The target is a PIN domain-containing protein from Sphingomonas.

Target sequence (residues cited without a prefix): MNLMLDTNAVLWWFEDNPRLGKARELIKSNTGGVAVSVVSLWECVIKSKTGKLQVAIERLERELADQGFERLSITRQHLARLEALVPMHRDPFDLMIIAQAQVEGYTIVTSDARFGDYPVPVIRCG

Starting antibody Fv (heavy chain H:, light chain L:, each numbered sequentially): VH: EVQLVQSGAEVKKPGASVKVSCKASGYTFTDYAMSWVRQAPGQRLEWMGYIFPLNGITKYNEKFTGRVTITRDTSASTAYMELSSLRSEDTAVYYCARARIGIVSSETEPFDYWGQGTLVTVSS VL: DIQMTQSPSSLSASVGDRVTITCRASQDVESLVNWYQQKPGKAPKLLLYYTDRLASGVPSRFSGSGSGTDYTLTISSLQPEDFATYFCQQSYDLPLTFGGGTKVEIK

Modelled complex:
């Protein structure tokens, strides 16, 4: 199973946060790929600027690489999918994550129930 | 090894200010949030506020807003806490404490390393 | 502010005893409760974070449990070095708040 962690799932993974729930064992035992979008890294920087989070982005990227997580850039194919996506809510970060998961064939790990409104596989945490 | 070394004990009069330093070593200072926590004699620990050293953002417990200022000097790997308009009930041991996680340090992380504490005595 | 009510305030125990300390939050804190040990004249030491996760270097005789509002620290077999004061602390929301402490003394 190829997994894509949304922003909160990434944070909870590094925090050892119990809100990740059963998804933690799924990520640990996963034989497929685990990916984190550059969009989630961007959201972490935004949260840092508002005082919700401190992040050293170079260290975060290094830790993701050390754990074997793919850091997924935005491609033209992702933008094309995003353009065709019918938005069910107004979160541009969520919409890009959904588009990327559809293009790349990922299952999204998220706490946000609104992801279930889209034609993409979801594993709920939180 | 991670160490947090605080400045020495201080005796102050009511109405004065105190500034306590906390010098960090053994880790990348800017990667970890730093909080200040105090403990009056026989009382529970009381969180005062934090600083994110990377960007200097602070938040304070409302109980101390207007009297506490937390700063840092990244070139010296040192955090500071200044408490103004001191009263006798501010007599306490003041600790700096480092957030447990340094990769992505949320504002609510528990504290894995603590300074040795600085006794501040406020007496008339 | 989330209030953390700790009990008992003190207890006397012998080496080898099983010790249980409780902490109640004024609201659901979603298992985001931490425990510290403090010896006289020393800074607190993190024992457990997020209810049941052992901090680095902490012996396995320390364990934690709980959910919702009710949380427990257990020392399975008390050792001489465990005579100290223990504090719970919630990590759910700011301001971070601590329990009143439990002093564990030699019987």
């Amino acid at each position: 199973m190829n997994l894509m962690l949304d922003t909160n799932a990434v944070l909870w993974w590094f925090e050892d946060n119990p809100r990740l729930g059963k998804a933690r064992e799924l990520i640990k035992s996963n034989t497929g790929g685990v990916a984190v979008s550059v969009v989630s890294l961007w959201e972490c920087v935004i949260k840092s600027k508002t005082g919700k989070l401190q992040v050293a982005i170079e260290r975060l990227e290094r830790e993701l690489a050390d754990q074997g997580f793919e850091r997924l850039s935005i491609t033209r194919q992702h933008l094309a999918r995003l353009e065709a996506l019918v938005p069910m809510h107004r979160d541009p970060f969520d919409l890009m994550i959904i588009a990327q998961a559809q293009v790349e064939g990922y299952t999204i790990v998220t706490s946000d129930a609104r992801f279930g409104d889209y034609p993409v596989p979801v594993i709920r945490c939180g | 090894e991670v160490q947090l070394v605080q400045s020495g004990a201080e005796v102050k009069k009511p109405g004065a200010s105190v500034k306590v330093s906390c010098k960090a070593s053994g880790y990348t200072f800017t990667d970890y949030a730093m909080s200040w926590v105090r403990q009056a004699p026989g009382q529970r620990l009381e969180w005062m506020g934090y600083i994110f050293p990377l960007n200097g953002i602070t938040k304070y417990n409302e109980k101390f807003t207007g009297r506490v200022t937390i700063t840092r000097d990244t070139s010296a790997s040192t955090a500071y806490m200044e408490l103004s308009s001191l009263r006798s009930e501010d007599t306490a041991v003041y600790y700096c404490a480092r957030a447990r996680i340094g990769i992505v340090s949320s504002e609510t992380e528990p504290f894995d390393y603590w300074g040795q504490g600085t006794l501040v005595t406020v007496s008339s | 502010d989330i209030q953390m009510t700790q009990s008992p305030s003190s207890l006397s125990a012998s080496v080898g005893d099983r010790v249980t300390i409780t902490c109640r939050a004024s609201q659901d804190v979603e298992s985001l409760v931490n425990w510290y040990q403090q010896k006289p004249g020393k800074a607190p030491k993190l024992l457990l974070y997020y209810t049941d996760r052992l901090a680095s270097g902490v012996p396995s005789r320390f364990s934690g449990s709980g959910s919702g509002t009710d949380y427990t620290l257990t020392i399975s077999s008390l050792q001489p070095e465990d005579f100290a004061t223990y504090f719970c602390q919630q990590s759910y929301d700011l301001p971070l708040t601590f329990g009143g402490g439990t002093k564990v003394e030699i019987k």

All structures and changes in binding described here are computed predictions, and none has been measured.

Candidate 1 combines H:P53E and H:K59S in CDR-H2 with H:S106E in CDR-H3, and scores far below the starting design, which remains the incumbent. The original residues only graze the target: H:P53 at Q54, H:K59 at G51, and H:S106 at E15, K52 and L53. The candidate cannot be placed reliably on the target, and the slight original contacts do not explain so large a drop.

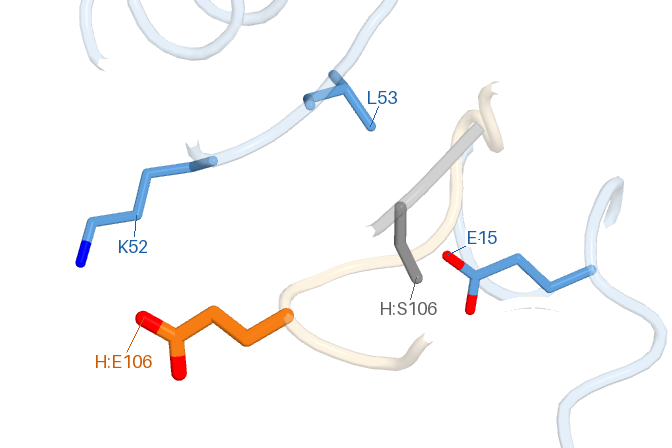
H:S106E overlaid on the incumbent's pose, with the old side chain gray, the new one orange and target E15, K52 and L53 blue. In every panel, a dashed line is a polar contact in that particular model; the text follows the consensus of the predictions, so the two can differ.

Candidate 2, with H:R100N and H:G102D in CDR-H3 and L:Y92A in CDR-L3, also scores far below the incumbent. Before mutation, H:R100 hydrogen-bonds to the backbone of target E15, H:G102 has no consistent contact, and L:Y92 brushes R19. No dependable pose emerges afterward. Losing the arginine's bond or the glycine's flexibility could unsettle the loop, but the effects cannot be separated.

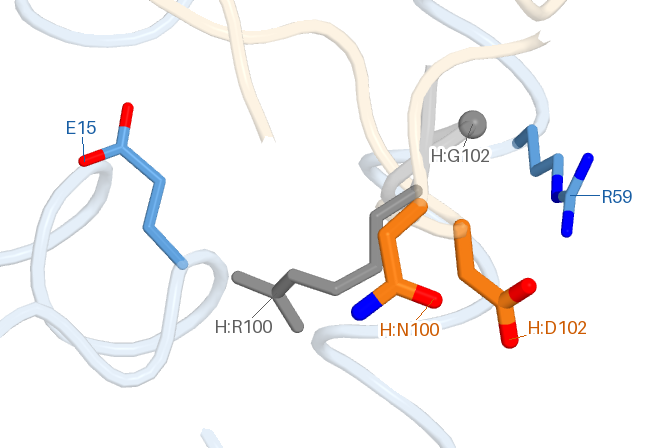
H:G102D and H:R100N overlaid on the incumbent's pose, with target E15 and R59.

Candidate 3 makes the single CDR-H3 mutation H:V104T and scores above the incumbent, replacing it. The valine lies against the hydrophobic target residues L53, V55 and L60, whereas the threonine hydrogen-bonds to E15. Other contacts shift as well. H:D31 moves its salt bridge from R59 to R62, H:Y32 settles against R59, and H:Y50 gains a hydrogen bond to Q54. H:S105 loses its backbone bond to Q54, and H:E109 is no longer close to the like-charged E15. Threonine resembles valine in shape but carries a hydroxyl, which may favor this rearranged fit.

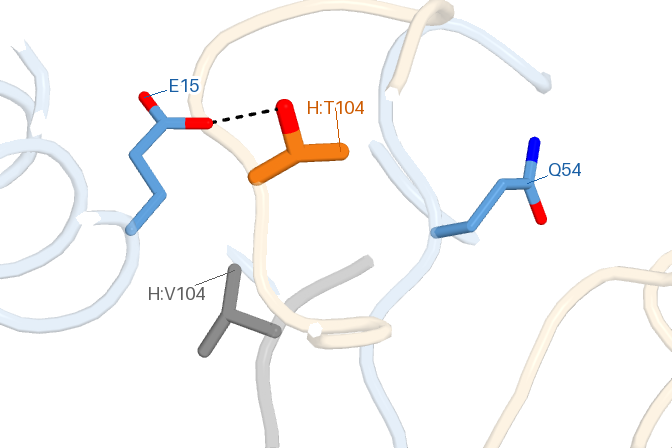
H:V104T with target E15 and Q54, the old binder overlaid on the new pose.

Candidate 4 pairs H:D31E in CDR-H1 with H:S106T in CDR-H3. It scores above the incumbent, and both mutations are carried forward. H:E31 keeps the aspartate's packing against target R59 and its salt bridge to R62, perhaps reaching them more easily with its longer side chain. H:T106, like the serine, makes only glancing contacts. Elsewhere, the H:E107 backbone gains a hydrogen bond to Q54, and L:Y49 loses its packing against D16. Neither mutation can be credited alone.

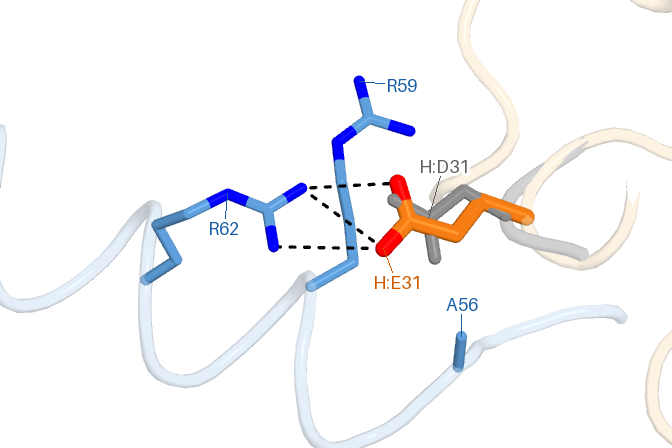
H:D31E with target A56, R59 and R62.

Candidate 5 applies the reversion H:E31D together with H:T104P, and scores far below the incumbent. It has no reliable pose, so the fate of the H:E31 salt bridge to R62 and the H:T104 bond to E15 is unknown. Proline lacks both the hydroxyl and the backbone NH and could distort CDR-H3, although it is not tested alone.

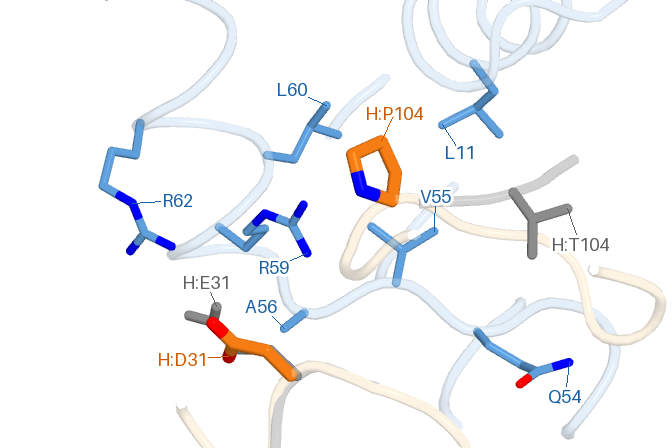
H:T104P and H:E31D overlaid on the incumbent's pose, with target L11, Q54, V55, A56, R59, L60 and R62.

Candidate 6, H:E107D in CDR-H3, scores about level with the incumbent and is not retained. The glutamate rests against target K52 and bonds to Q54 through its backbone, while the shorter aspartate only skims G51 and Q54. A new hydrogen bond from H:K59 to the G51 backbone may offset those losses.

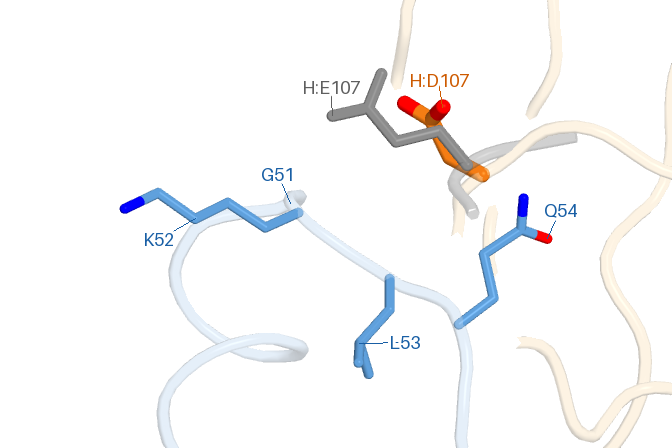
H:E107D with target G51, K52, L53 and Q54.

Candidate 7 brings together H:I101S in CDR-H3 and L:E30D and L:L32F in CDR-L1. Scoring above the incumbent, it takes its place. H:S101 preserves the packing against target E15 and the backbone bond to R59, and L:D30 preserves the salt bridge to R19. Where L:L32 meets P18, the larger L:F32 lies against N17 and R19. H:I103 exchanges L60 for L11 and F14, and L:Y49 regains its packing against D16. The flat aromatic ring and the reseated isoleucine may both improve the fit, but no single mutation is isolated.

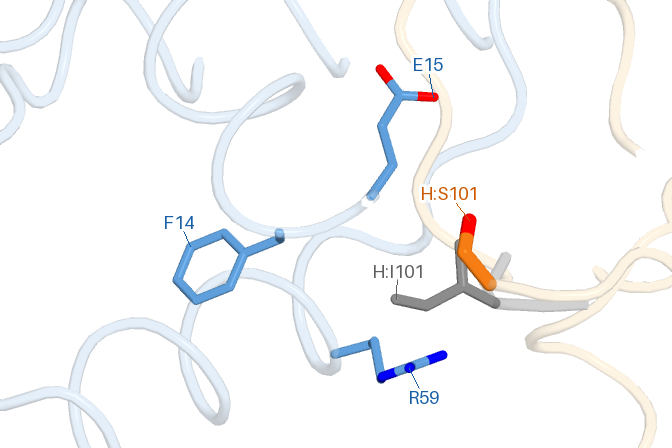
H:I101S with target F14, E15 and R59.

With H:R100M alone, candidate 8 scores below the incumbent. The arginine hydrogen-bonds to the backbone of target E15, whereas methionine, whose side chain cannot donate such a bond, finds no lasting contact. H:I103 also slips from L11 back to L60. The arginine therefore seems to help hold CDR-H3 against this acidic stretch of the target.

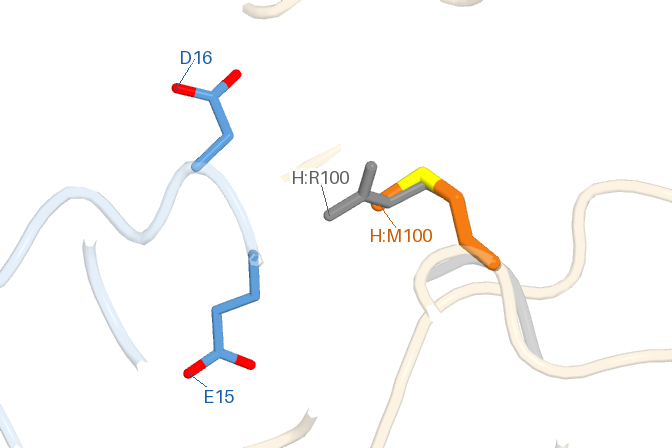
H:R100M with target E15 and D16.

Candidate 9 repeats H:E107D on the current background and scores above the incumbent, so the mutation is kept. The aspartate retains the backbone bond to target Q54 and adds a backbone-to-backbone bond with K52, while H:T104 gains a hydrogen bond to the Q54 backbone. This candidate differs from candidate 6 only by the mutations of candidate 7. These presumably position the loop so that the shorter side chain permits closer backbone pairing.

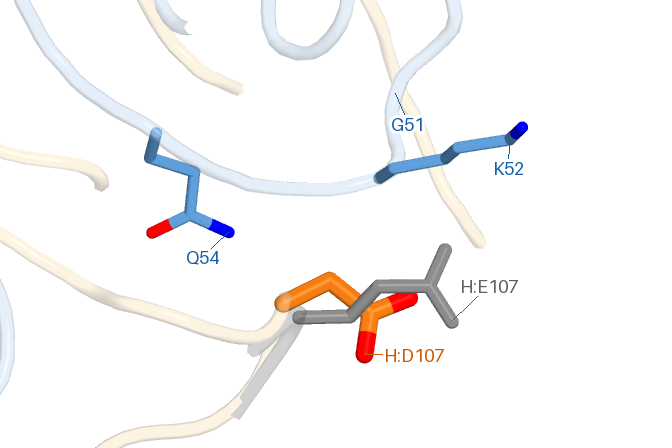
H:E107D with target G51, K52 and Q54.

Candidate 10 carries H:I57L in CDR-H2, H:R100Y in CDR-H3 and L:Y49P in the framework, and scores far below the incumbent. The packing of H:I57 against target K49 and G51 fades to a light touch with leucine. H:Y100 lacks the arginine's bond to E15, and L:P49 gives up both hydrogen bonding and packing with D16. H:N55 also loses a bond to S48, and H:A33 and H:T104 lose contacts with Q54. Every mutated site gives up an interaction, so the drop cannot be assigned to one.

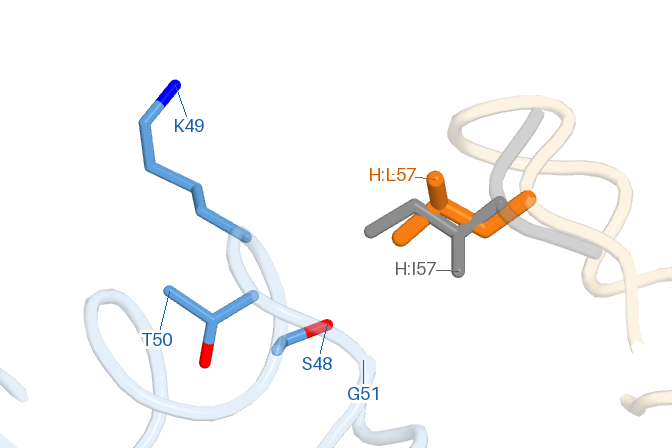
H:I57L with target S48, K49, T50 and G51.

The lone CDR-H1 mutation H:Y32T gives candidate 11, which scores far below the incumbent. The tyrosine lies against target R59 and hydrogen-bonds to it, but threonine hardly reaches it. Contacts around Q54 also change, with H:A33 and H:Y50 letting go as H:N55 and H:I57 engage, and the H:G102 backbone picks up a bond to R59. The large ring appears to support the wider interface in a way these new contacts do not replace.

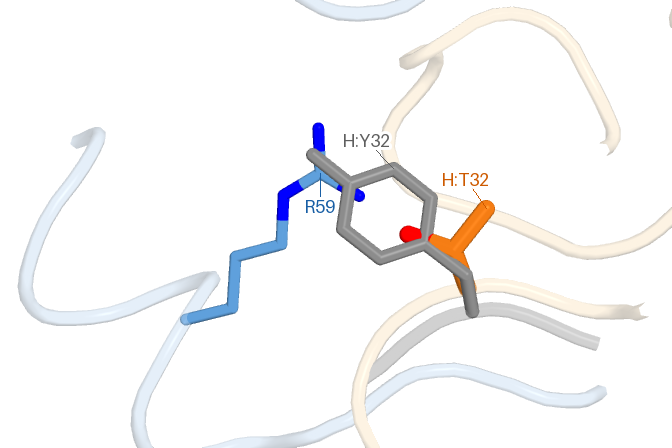
H:Y32T with target R59.

Candidate 12 introduces H:F52Q in CDR-H2 with H:T104F and H:S105I in CDR-H3. It scores far below the incumbent and yields no trustworthy pose. In the incumbent, H:F52 covers target Q54, V55 and A56, H:T104 bonds to the Q54 backbone, and H:S105 sits against L11 while bonding to W12 and E15. Bulky nonpolar residues may fit poorly at these small polar sites, and removing the H:F52 ring may also contribute.

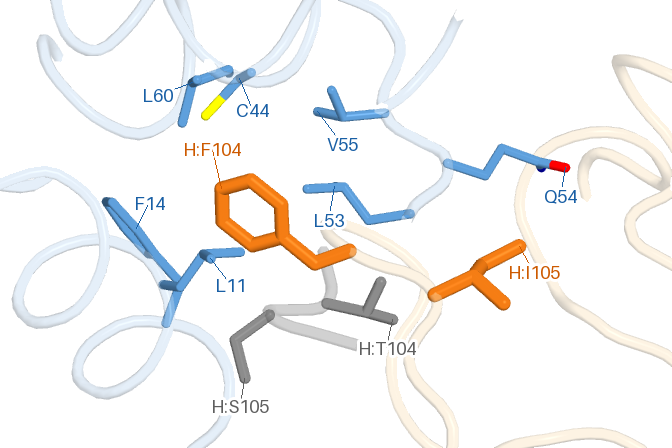
H:T104F and H:S105I overlaid on the incumbent's pose, with target L11, F14, C44, L53, Q54, V55 and L60.

In candidate 13, H:F52Q accompanies L:R53I in CDR-L2 and L:Y92H in CDR-L3, and the combination scores far below the incumbent. H:Q52 still meets target Q54 but no longer covers V55 or A56. L:R53 forms a salt bridge with D16, bonds to its backbone and lies against D16 and P18, whereas the uncharged isoleucine merely grazes D16. L:H92 is as peripheral to R19 as the tyrosine. H:Y32 also loses its packing against R59, and H:Y50 its hold on Q54. Reduced aromatic coverage and the missing charge pair are both plausible causes.

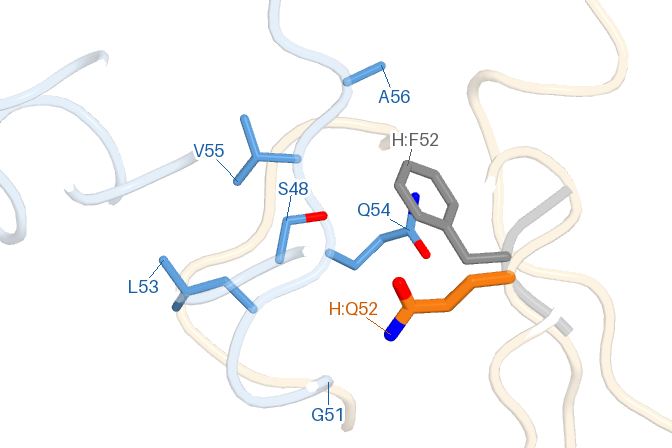
H:F52Q with target S48, G51, L53, Q54, V55 and A56.

Candidate 14, comprising H:E31Q, H:I57Q and L:D30Q, scores far below the incumbent. H:Q31 stays against target A56 and R59, but the salt bridge to R62 becomes a hydrogen bond. L:Q30 loses the salt bridge to R19, and H:Q57 loses the close packing against K49 and G51. Bonds from H:N55 to S48 and from H:T104 to Q54 also lapse. The result is consistent with the target arginines preferring acidic partners, though the lost isoleucine packing could matter as much.

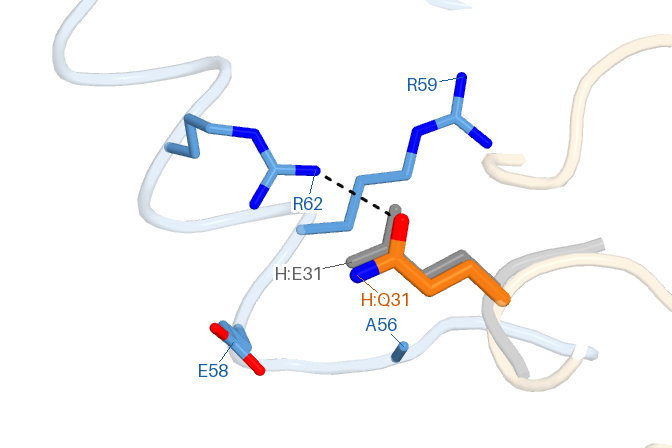
H:E31Q with target A56, E58, R59 and R62.

Candidate 15 makes the mutation H:Y32W and scores on a par with the incumbent, which stays. Tryptophan keeps the packing against target R59 without the tyrosine's hydrogen bond, and H:E31 comes near the like-charged E58. Taken with H:Y32T, this suggests that an aromatic face against R59 matters more than a hydroxyl.

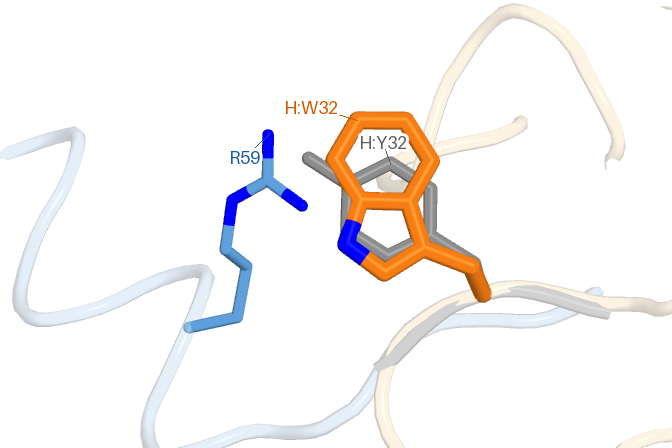
H:Y32W with target R59.

Candidate 16 joins H:A33Q in CDR-H1 to H:S105I and scores far below the incumbent. H:Q33 replaces the alanine's packing against target Q54 with a hydrogen bond. H:I105 presses against N8, L11, W12 and L53 but forfeits the serine's bonds to W12 and E15. Bonds from H:N55 to S48 and from H:T104 to the Q54 backbone disappear too. The added bulk may disturb the polar network, although either mutation could be responsible.

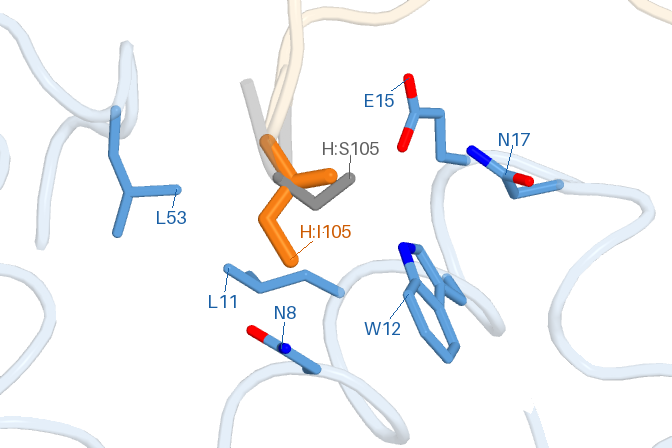
H:S105I with target N8, L11, W12, E15, N17 and L53.

The best design overall is candidate 9, which carries H:D31E, H:I101S, H:V104T, H:S106T, H:E107D, L:E30D and L:L32F. It scores far above the starting design in predicted binding, and its interface is modelled with confidence.

Final design: VH: EVQLVQSGAEVKKPGASVKVSCKASGYTFTEYAMSWVRQAPGQRLEWMGYIFPLNGITKYNEKFTGRVTITRDTSASTAYMELSSLRSEDTAVYYCARARSGITSTDTEPFDYWGQGTLVTVSS VL: DIQMTQSPSSLSASVGDRVTITCRASQDVDSFVNWYQQKPGKAPKLLLYYTDRLASGVPSRFSGSGSGTDYTLTISSLQPEDFATYFCQQSYDLPLTFGGGTKVEIK

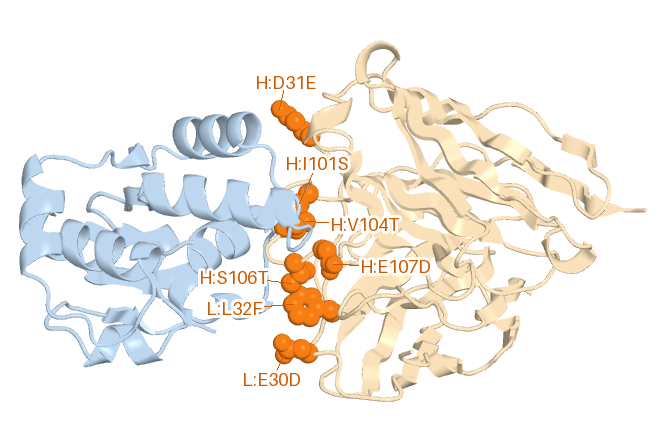
The final complex, with the target pale blue, the binder pale orange and the side chains that differ from the start as orange spheres.

The predictions favor a binder whose CDR-H3 bridges the target helix bearing L11, W12 and E15 and the loop around Q54. Small polar residues suit this role: threonine at H:104, serine at H:105 and, in the final background, aspartate at H:107. Beside them, arginine at H:100 bonds to the E15 backbone, and H:I103 supplies hydrophobic contact with L11 and F14. An aromatic residue, tyrosine or tryptophan, is favored at H:32 against R59.

The evidence for H:105 and the remaining positions comes from combined mutations or modelled contacts, and is less certain. It favors complementary charges, with acids at H:31 and L:30 facing R62 and R19, and arginine at L:53 facing D16. It also favors aromatic rings at H:50 and H:52 along Q54 to A56 and at L:32, L:49 and L:50 along D16 to R19, with a small residue at H:33, asparagine at H:55 and isoleucine at H:57. The clearest changes to avoid are shrinking H:32 and removing the arginine at H:100. Designs that neutralize the salt bridges, remove the H:52 ring, or put proline at H:104 or bulky hydrophobic residues at H:104 or H:105 are also predicted to bind much less well.